The target was RelE, the toxin of a bacterial toxin–antitoxin addiction module, here from Pseudomonadota.

Target sequence: MARVEWTKHALKQLKSIPGNYRKAISEKISMLQRYPALVANLDIKKMAGGEGEFRMRVGDYRVIYRIENGEPVVITIQRIARRTSTTY

Starting 89-residue minibinder: EEKLDIKGYKKVKTMADLMAFFFRNMQVVEEMAKTDKKAKKALKVINKKQDEAVDAYNKKAKKNDKAEEELVEEFLEELVEELEEVEEQ

Folding the sequences together gives this model.
Amino acid sequence: MARVEWTKHALKQLKSIPGNYRKAISEKISMLQRYPALVANLDIKKMAGGEGEFRMRVGDYRVIYRIENGEPVVITIQRIARRTSTTY
Amino acid sequence: EEKLDIKGYKKVKTMADLMAFFFRNMQVVEEMAKTDKKAKKALKVINKKQDEAVDAYNKKAKKNDKAEEELVEEFLEELVEELEEVEEQ
């Protein structure tokens, strides 16, 4: 099982997100503790840039996280942001 | 027709489970708080406790499974008490 950690920044971002999306996002983040199991059920891509960051898409939002290999594997939720037309 | 999922506490073992449990029940309390002052007050307390749980986890528990288990149990107990108060008339 992977250990899931929250940054204060990500927590603040999630709390500002509308309730229906907030619930869905938090539940998908909880599924990451099953890493590497269940990853195929999640909309995940590795981000360019070489920092070991990944993006999980949940509806209109992206969850950016890092994986630190070890025993246990540690997944740190870095930031949660909405995908908007202004970002593309 | 969403309801508080207080009995879901029995499945909470990790910090990740605790966070999902917080948000799942906070969504229900948030809806109740639109018309219920008791729920509105409880929502503020629950929000503060969630922040405290993350802070404590980051400071003490993230490198120690035993500390995580104790922290989760402590905050889970406090959250369940708040939710039971909100559910009561």

The site on RelE covered a strand from Arg3 to Trp6, the loop residue Thr7, and helical surface from Lys8 to Gln33. All structures and outcomes here came from a computer model, and remain plausible predictions that have not been tested.

## Round 1: Y57K

Binder Tyr57, in helix 3, packed against target Glu5. Replacing it with lysine was expected to hurt. Lys57 formed a salt bridge with Glu5 but sat near the target's positive Arg3, while binder Lys62 lost its own bridge to Glu5. Charge repulsion and the missing ring may both have mattered.

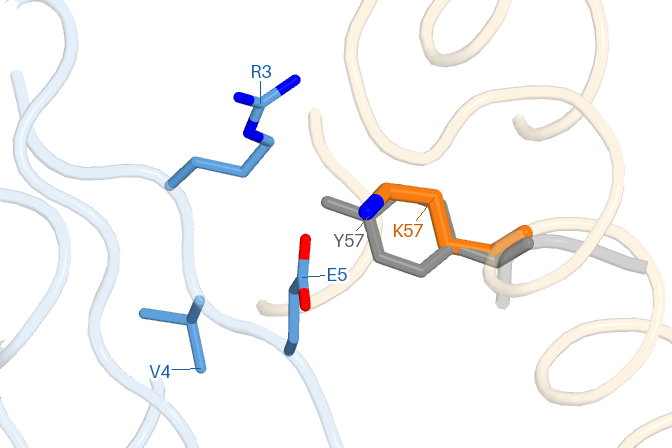
Y57K beside target Arg3 and Glu5, with the old side chain gray, the new one orange and target residues blue. The close-ups each come from a single predicted structure, whose polar contacts are dashed; the description keeps to bonds found in a majority of the models.

## Round 2: N58L

Next along the helix, binder Asn58 hydrogen-bonded to the backbone of target Trp6. Leucine here was expected to help greatly, and this became the best design so far. Leu58 packed against target Lys8 and Leu11, and binder Met15 gained contact with Trp6. Covering that greasy patch probably outweighed the polar contacts lost.

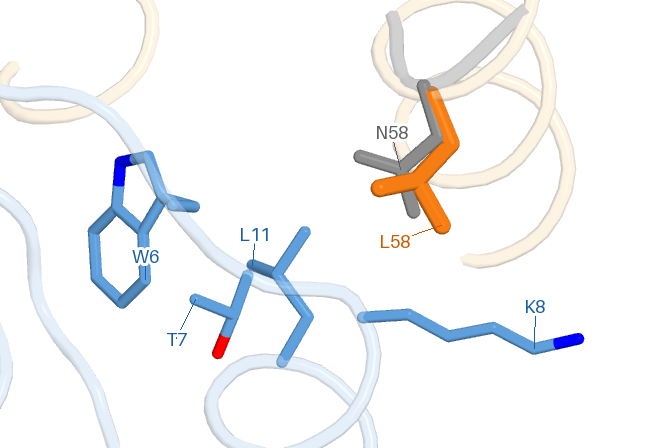
N58L near target Trp6, Lys8 and Leu11, with the old binder laid onto the new pose.

## Round 3: A20L/Q27E

In helix 2, binder Ala20 lay against target Ser26 and Glu27, and binder Gln27 hydrogen-bonded to target Asn20. The pair was expected to hurt badly. The model could no longer place the binder reliably. Leucine may have been too bulky, though the mutations were not tested separately.

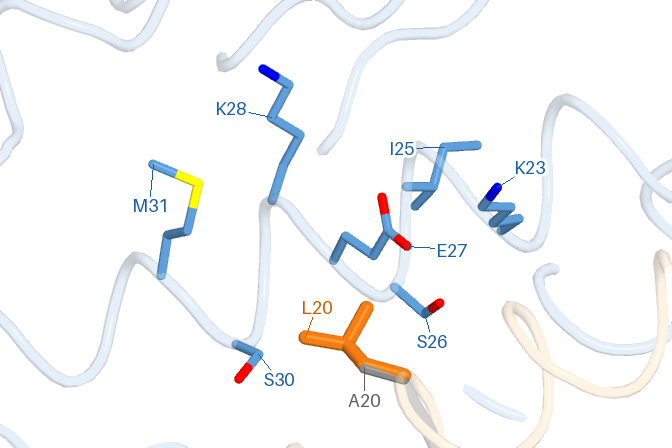
A20L overlaid on the earlier pose, near target Ser26 and Glu27.

## Round 4: T14Q

Binder Thr14, in a loop, touched and hydrogen-bonded to target Gln33. Glutamine was expected to hurt. It kept those contacts and added hydrogen bonds to the backbone of target Ala2 and Val4, but binder Ala16 lost its packing on Gln33. Perhaps the longer side chain disturbed a snug fit.

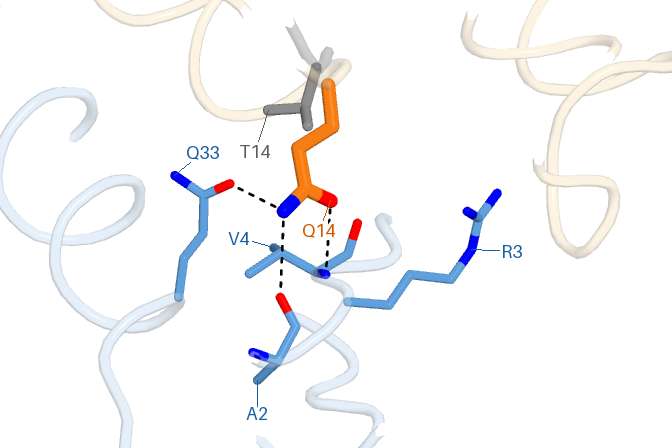
T14Q with target Ala2, Val4 and Gln33.

## Round 5: A16S

Binder Ala16 nestled against target Val4 and Gln33. Swapping it for serine was expected to hurt considerably. Ser16 hydrogen-bonded to target Trp6 instead, and binder Met15 lost contact with that residue. This spot seemed to prefer a nonpolar methyl to a hydroxyl.

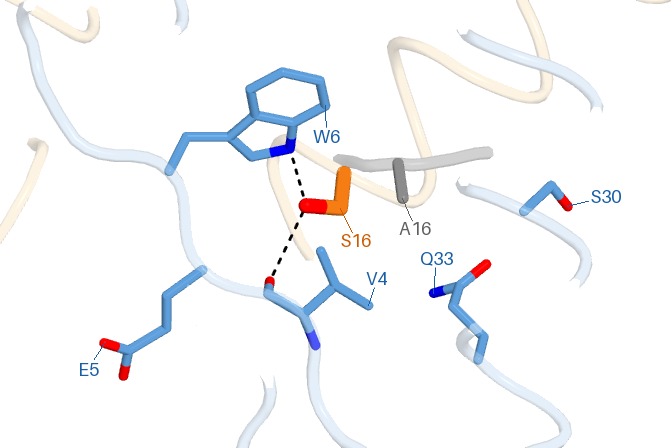
A16S among target Val4, Trp6 and Gln33.

## Round 6: R24P/D65A

Both binder residues made salt bridges, Arg24 with target Glu27 and Asp65 with target Arg3. Together the mutations were expected to hurt a great deal. Pro24 only grazed target Lys23, Ala65 packed on Arg3, and both bridges were gone. Proline may have distorted helix 2, though this round alone could not assign blame.

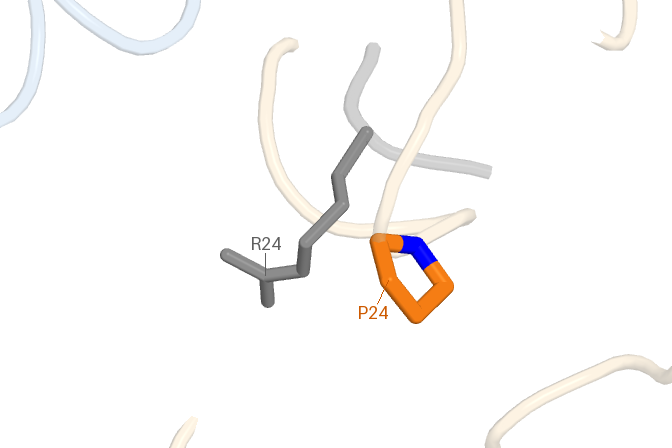
R24P with the old binder laid onto the new pose, and no target residue close enough to draw.

## Round 7: D17E

Binder Asp17 hydrogen-bonded to target Ser30 and Gln33. Lengthening it to glutamate was expected to hurt severely, and no dependable pose emerged. Since the charge was unchanged, those bonds probably depended on aspartate's shorter reach.

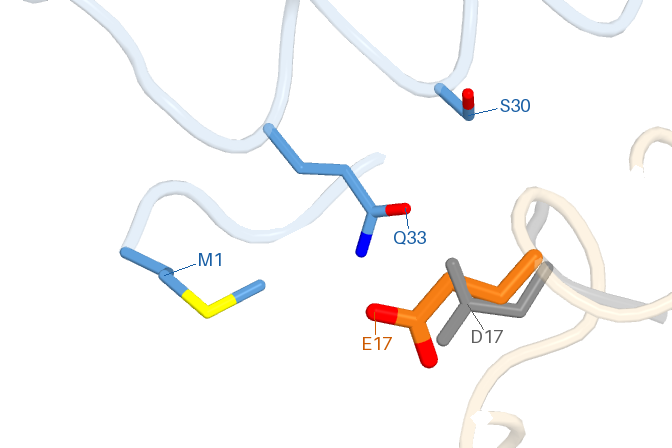
D17E near target Ser30 and Gln33.

## Round 8: Y57W

In the best design so far, binder Tyr57 packed on target Trp6 and Leu11 and hydrogen-bonded to the Trp6 backbone. The larger tryptophan was expected to hurt substantially. It touched target Glu5 and Trp6 but lost both Leu11 and the hydrogen bond. Taken with round 1, this suggested that tyrosine's shape and hydroxyl suited the position.

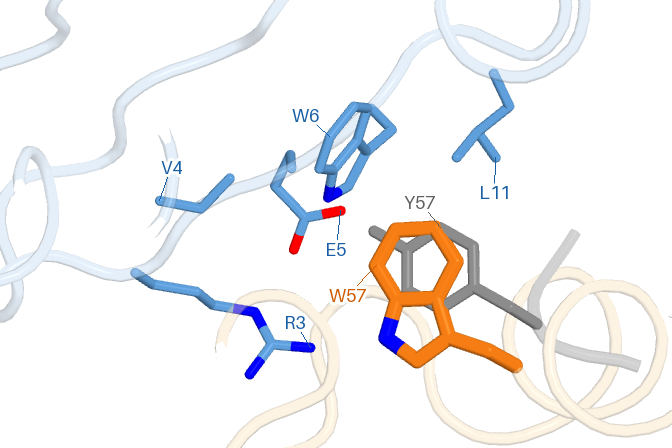
Y57W beside target Glu5, Trp6 and Leu11.

## Round 9: E30T

Binder Glu30 formed a salt bridge with target Arg22. Threonine was expected to hurt markedly, leaving the binder's placement uncertain. A short, neutral side chain presumably could not stand in for that charge pair.

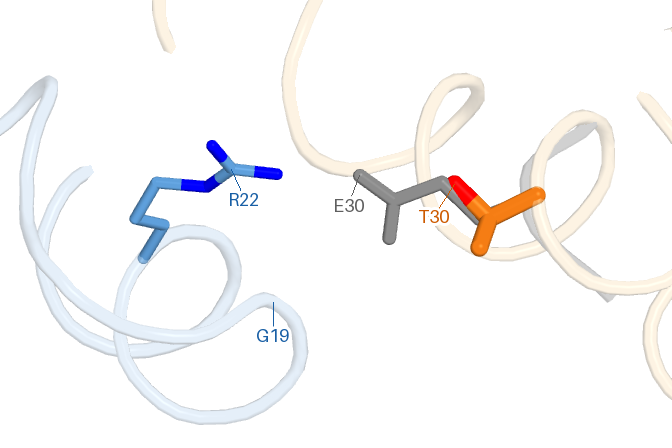
E30T overlaid on the earlier pose, near target Gly19 and Arg22.

## Round 10: A20D/V45K

Binder Ala20 rested on target Ser26 and Glu27, whereas binder Val45 had no consistent target contact. This combination was expected to hurt badly, and gave no trustworthy pose. Aspartate may have crowded the site or repelled Glu27, but an effect of Lys45 on the binder's fold could not be excluded.

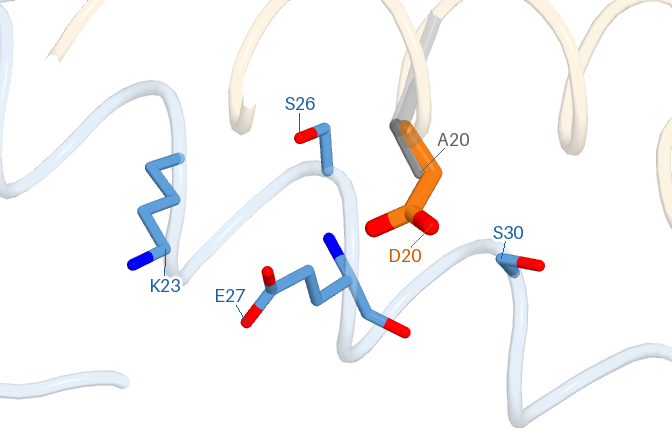
A20D overlaid on the earlier pose, near target Ser26 and Glu27.

## Round 11: E2W/L58Q

Binder Glu2 just brushed target Lys23, and binder Leu58 packed on target Lys8 and Leu11. Changing both was expected to hurt greatly. The model found no convincing complex. Returning an amide to position 58 was the likelier cause given round 2, although Trp2 could have contributed.

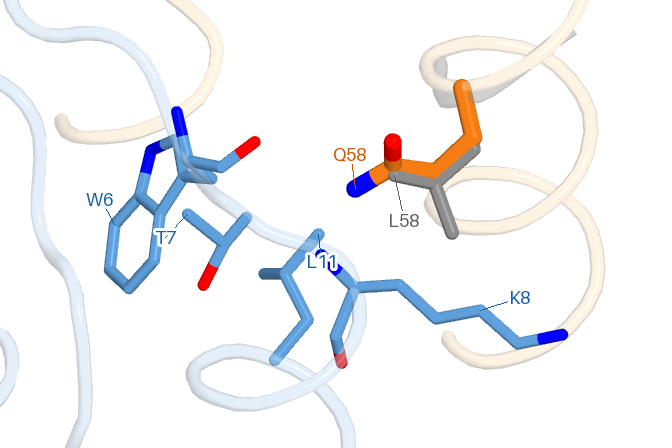
L58Q overlaid on the earlier pose, near target Lys8 and Leu11.

## Round 12: E30K/N64F

Binder Glu30 paired with target Arg22, while binder Asn64 made only slight contact with target Arg3. These mutations were expected to hurt heavily, again with no reliable pose. Lys30 would have faced a like charge, which fitted round 9, but the effect of Phe64 remained unknown.

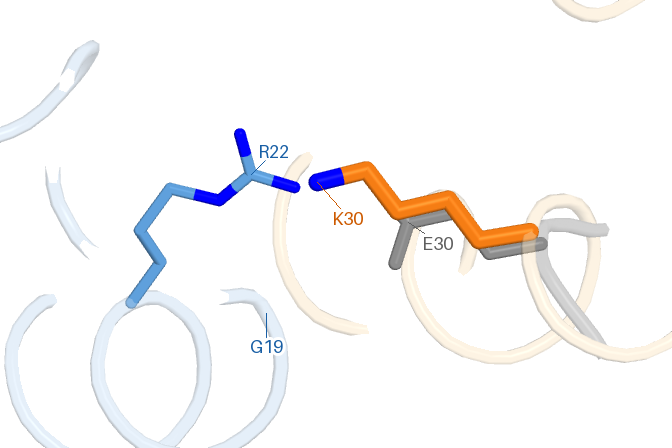
E30K overlaid on the earlier pose, near target Arg22.

## Round 13: D65A

Binder Asp65, in helix 4, formed a salt bridge with target Arg3. On its own, alanine was expected to help, and it was carried forward. Ala65 hardly touched Arg3, but binder Lys62 gained a backbone hydrogen bond with that residue and binder Lys63 bridged to target Glu5. The neighboring loop may have settled better against the strand. This also pointed to Pro24 as the trouble in round 6.

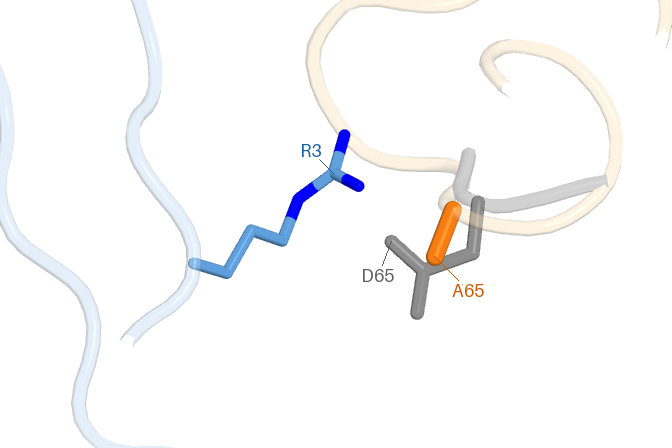
D65A beside target Arg3.

## Round 14: F23Q

Binder Phe23 packed against target Leu14 and Arg22. Glutamine in its place was expected to hurt sharply. Gln23 hydrogen-bonded to Arg22 and touched target Lys23 and Ser26, but no longer reached Leu14. The polar bond apparently could not replace a ring covering a leucine.

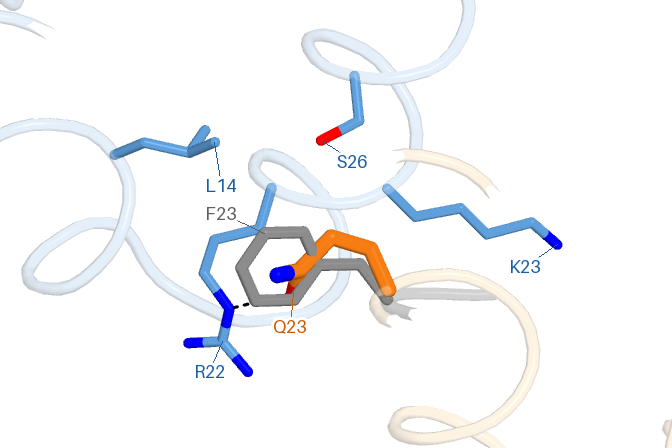
F23Q among target Leu14, Arg22, Lys23 and Ser26.

## Round 15: M19F/L58A

Binder Met19 packed on target Trp6 and Leu11, and binder Leu58 on target Lys8 and Leu11. The double mutation was expected to hurt severely. No credible pose remained. A rigid ring at 19 might have clashed and alanine at 58 might have left a gap, and either could explain the result.

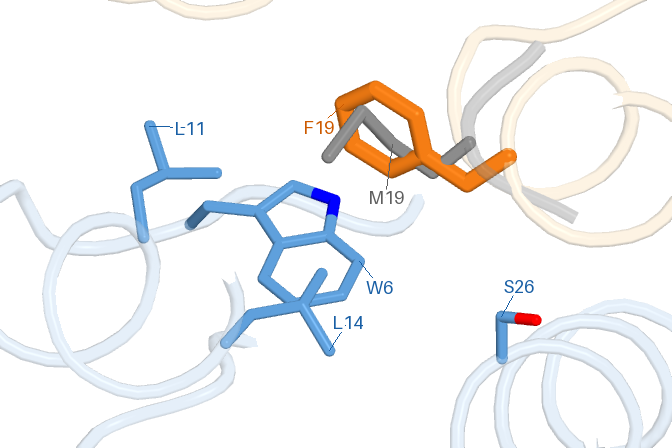
M19F near target Trp6, Leu11 and Leu14.

## Round 16: V54S

Binder Val54 also packed on target Leu11. Serine was expected to make little difference, and the valine stayed. Ser54 scarcely reached Leu11, but binder Met19, Tyr57 and Leu58 probably covered it well enough.

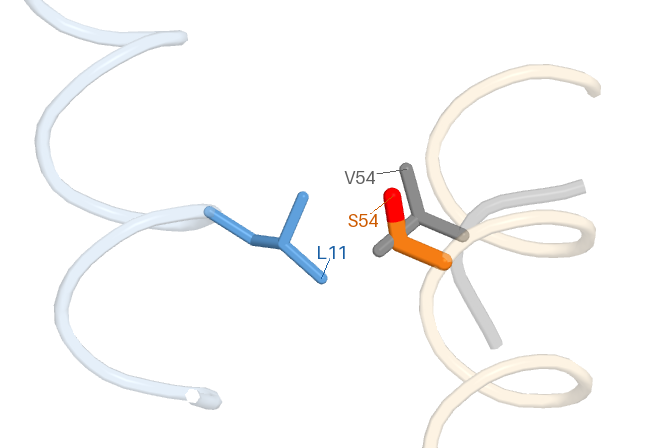
V54S beside target Leu11.

## Round 17: F23Y/M26H

Binder Phe23 lay against target Leu14 and Arg22, and binder Met26 had no lasting target contact. The two mutations together were expected to help, giving a new best design so far. Tyr23 preserved the ring's contacts, and His26 lightly touched Arg22. The contacts did not explain the gain, and neither mutation could be credited alone.

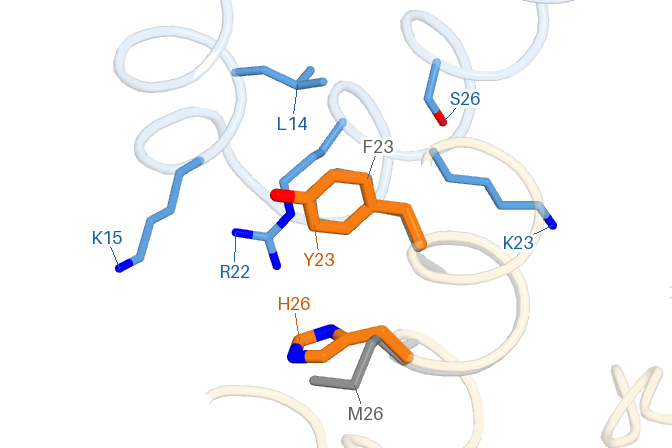
F23Y/M26H near target Leu14 and Arg22.

## Round 18: Q27E/K63G

Binder Gln27 now only skimmed target Asn20 and Lys23, as binder Lys63 did target Arg3 and Glu5. The pair was expected neither to help nor to hurt, and was not kept. Binder Glu27 gained a salt bridge with target Lys23, while binder Ala61 and Lys62 lost backbone hydrogen bonds with Arg3, so the effects may have canceled. Tolerance of glutamate here made binder Leu20 the stronger suspect in round 3.

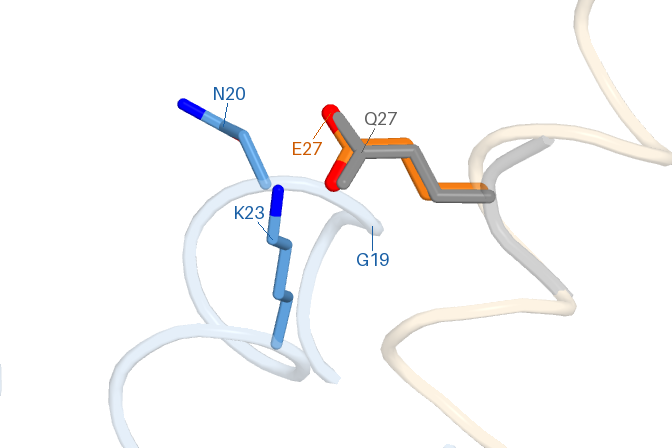
Q27E near target Asn20 and Lys23.

## The final design

The best design overall came from round 17 and carried F23Y/M26H/N58L/D65A. It was predicted to be far better than the start, with a confidently modeled interface.

Final sequence: EEKLDIKGYKKVKTMADLMAFFYRNHQVVEEMAKTDKKAKKALKVINKKQDEAVDAYLKKAKKNAKAEEELVEEFLEELVEELEEVEEQ

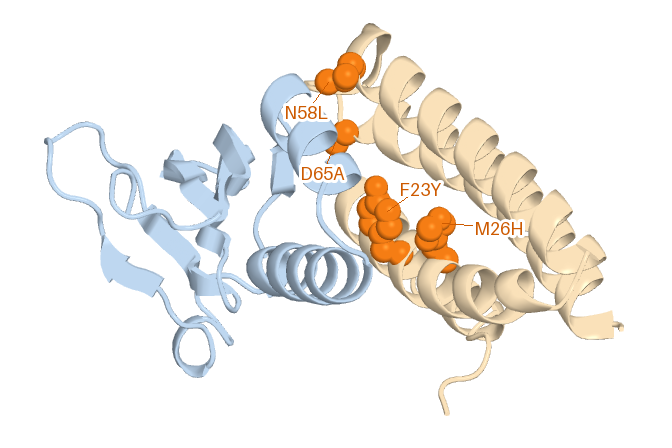
The final complex, with the target pale blue, the binder pale orange and side chains changed from the start as orange spheres.

The predictions favored nonpolar cover for target Trp6, Leu11 and Leu14. On the binder, that meant leucine at 58, tyrosine at 57 and an aromatic ring at 23, supported by Met15 and Met19. Position 54 tolerated serine. Where helix 2 lay close to the target, they favored alanine at 16 and probably at 20, with Thr14 and Asp17 supplying short hydrogen-bonding side chains for target Gln33 and, in Asp17's case, Ser30.

Around the edge, the predictions favored keeping binder Glu30, although its bridge to target Arg22 was not among the final contacts. Binder Arg24, Asp51 and Glu68 paired with target Glu27, Lys15 and Arg3 respectively, yet alanine did better than an acid at 65. They argued against proline within helix 2, extra bulk in tight spots, lysine facing a target arginine, and trading good nonpolar packing for a new polar contact.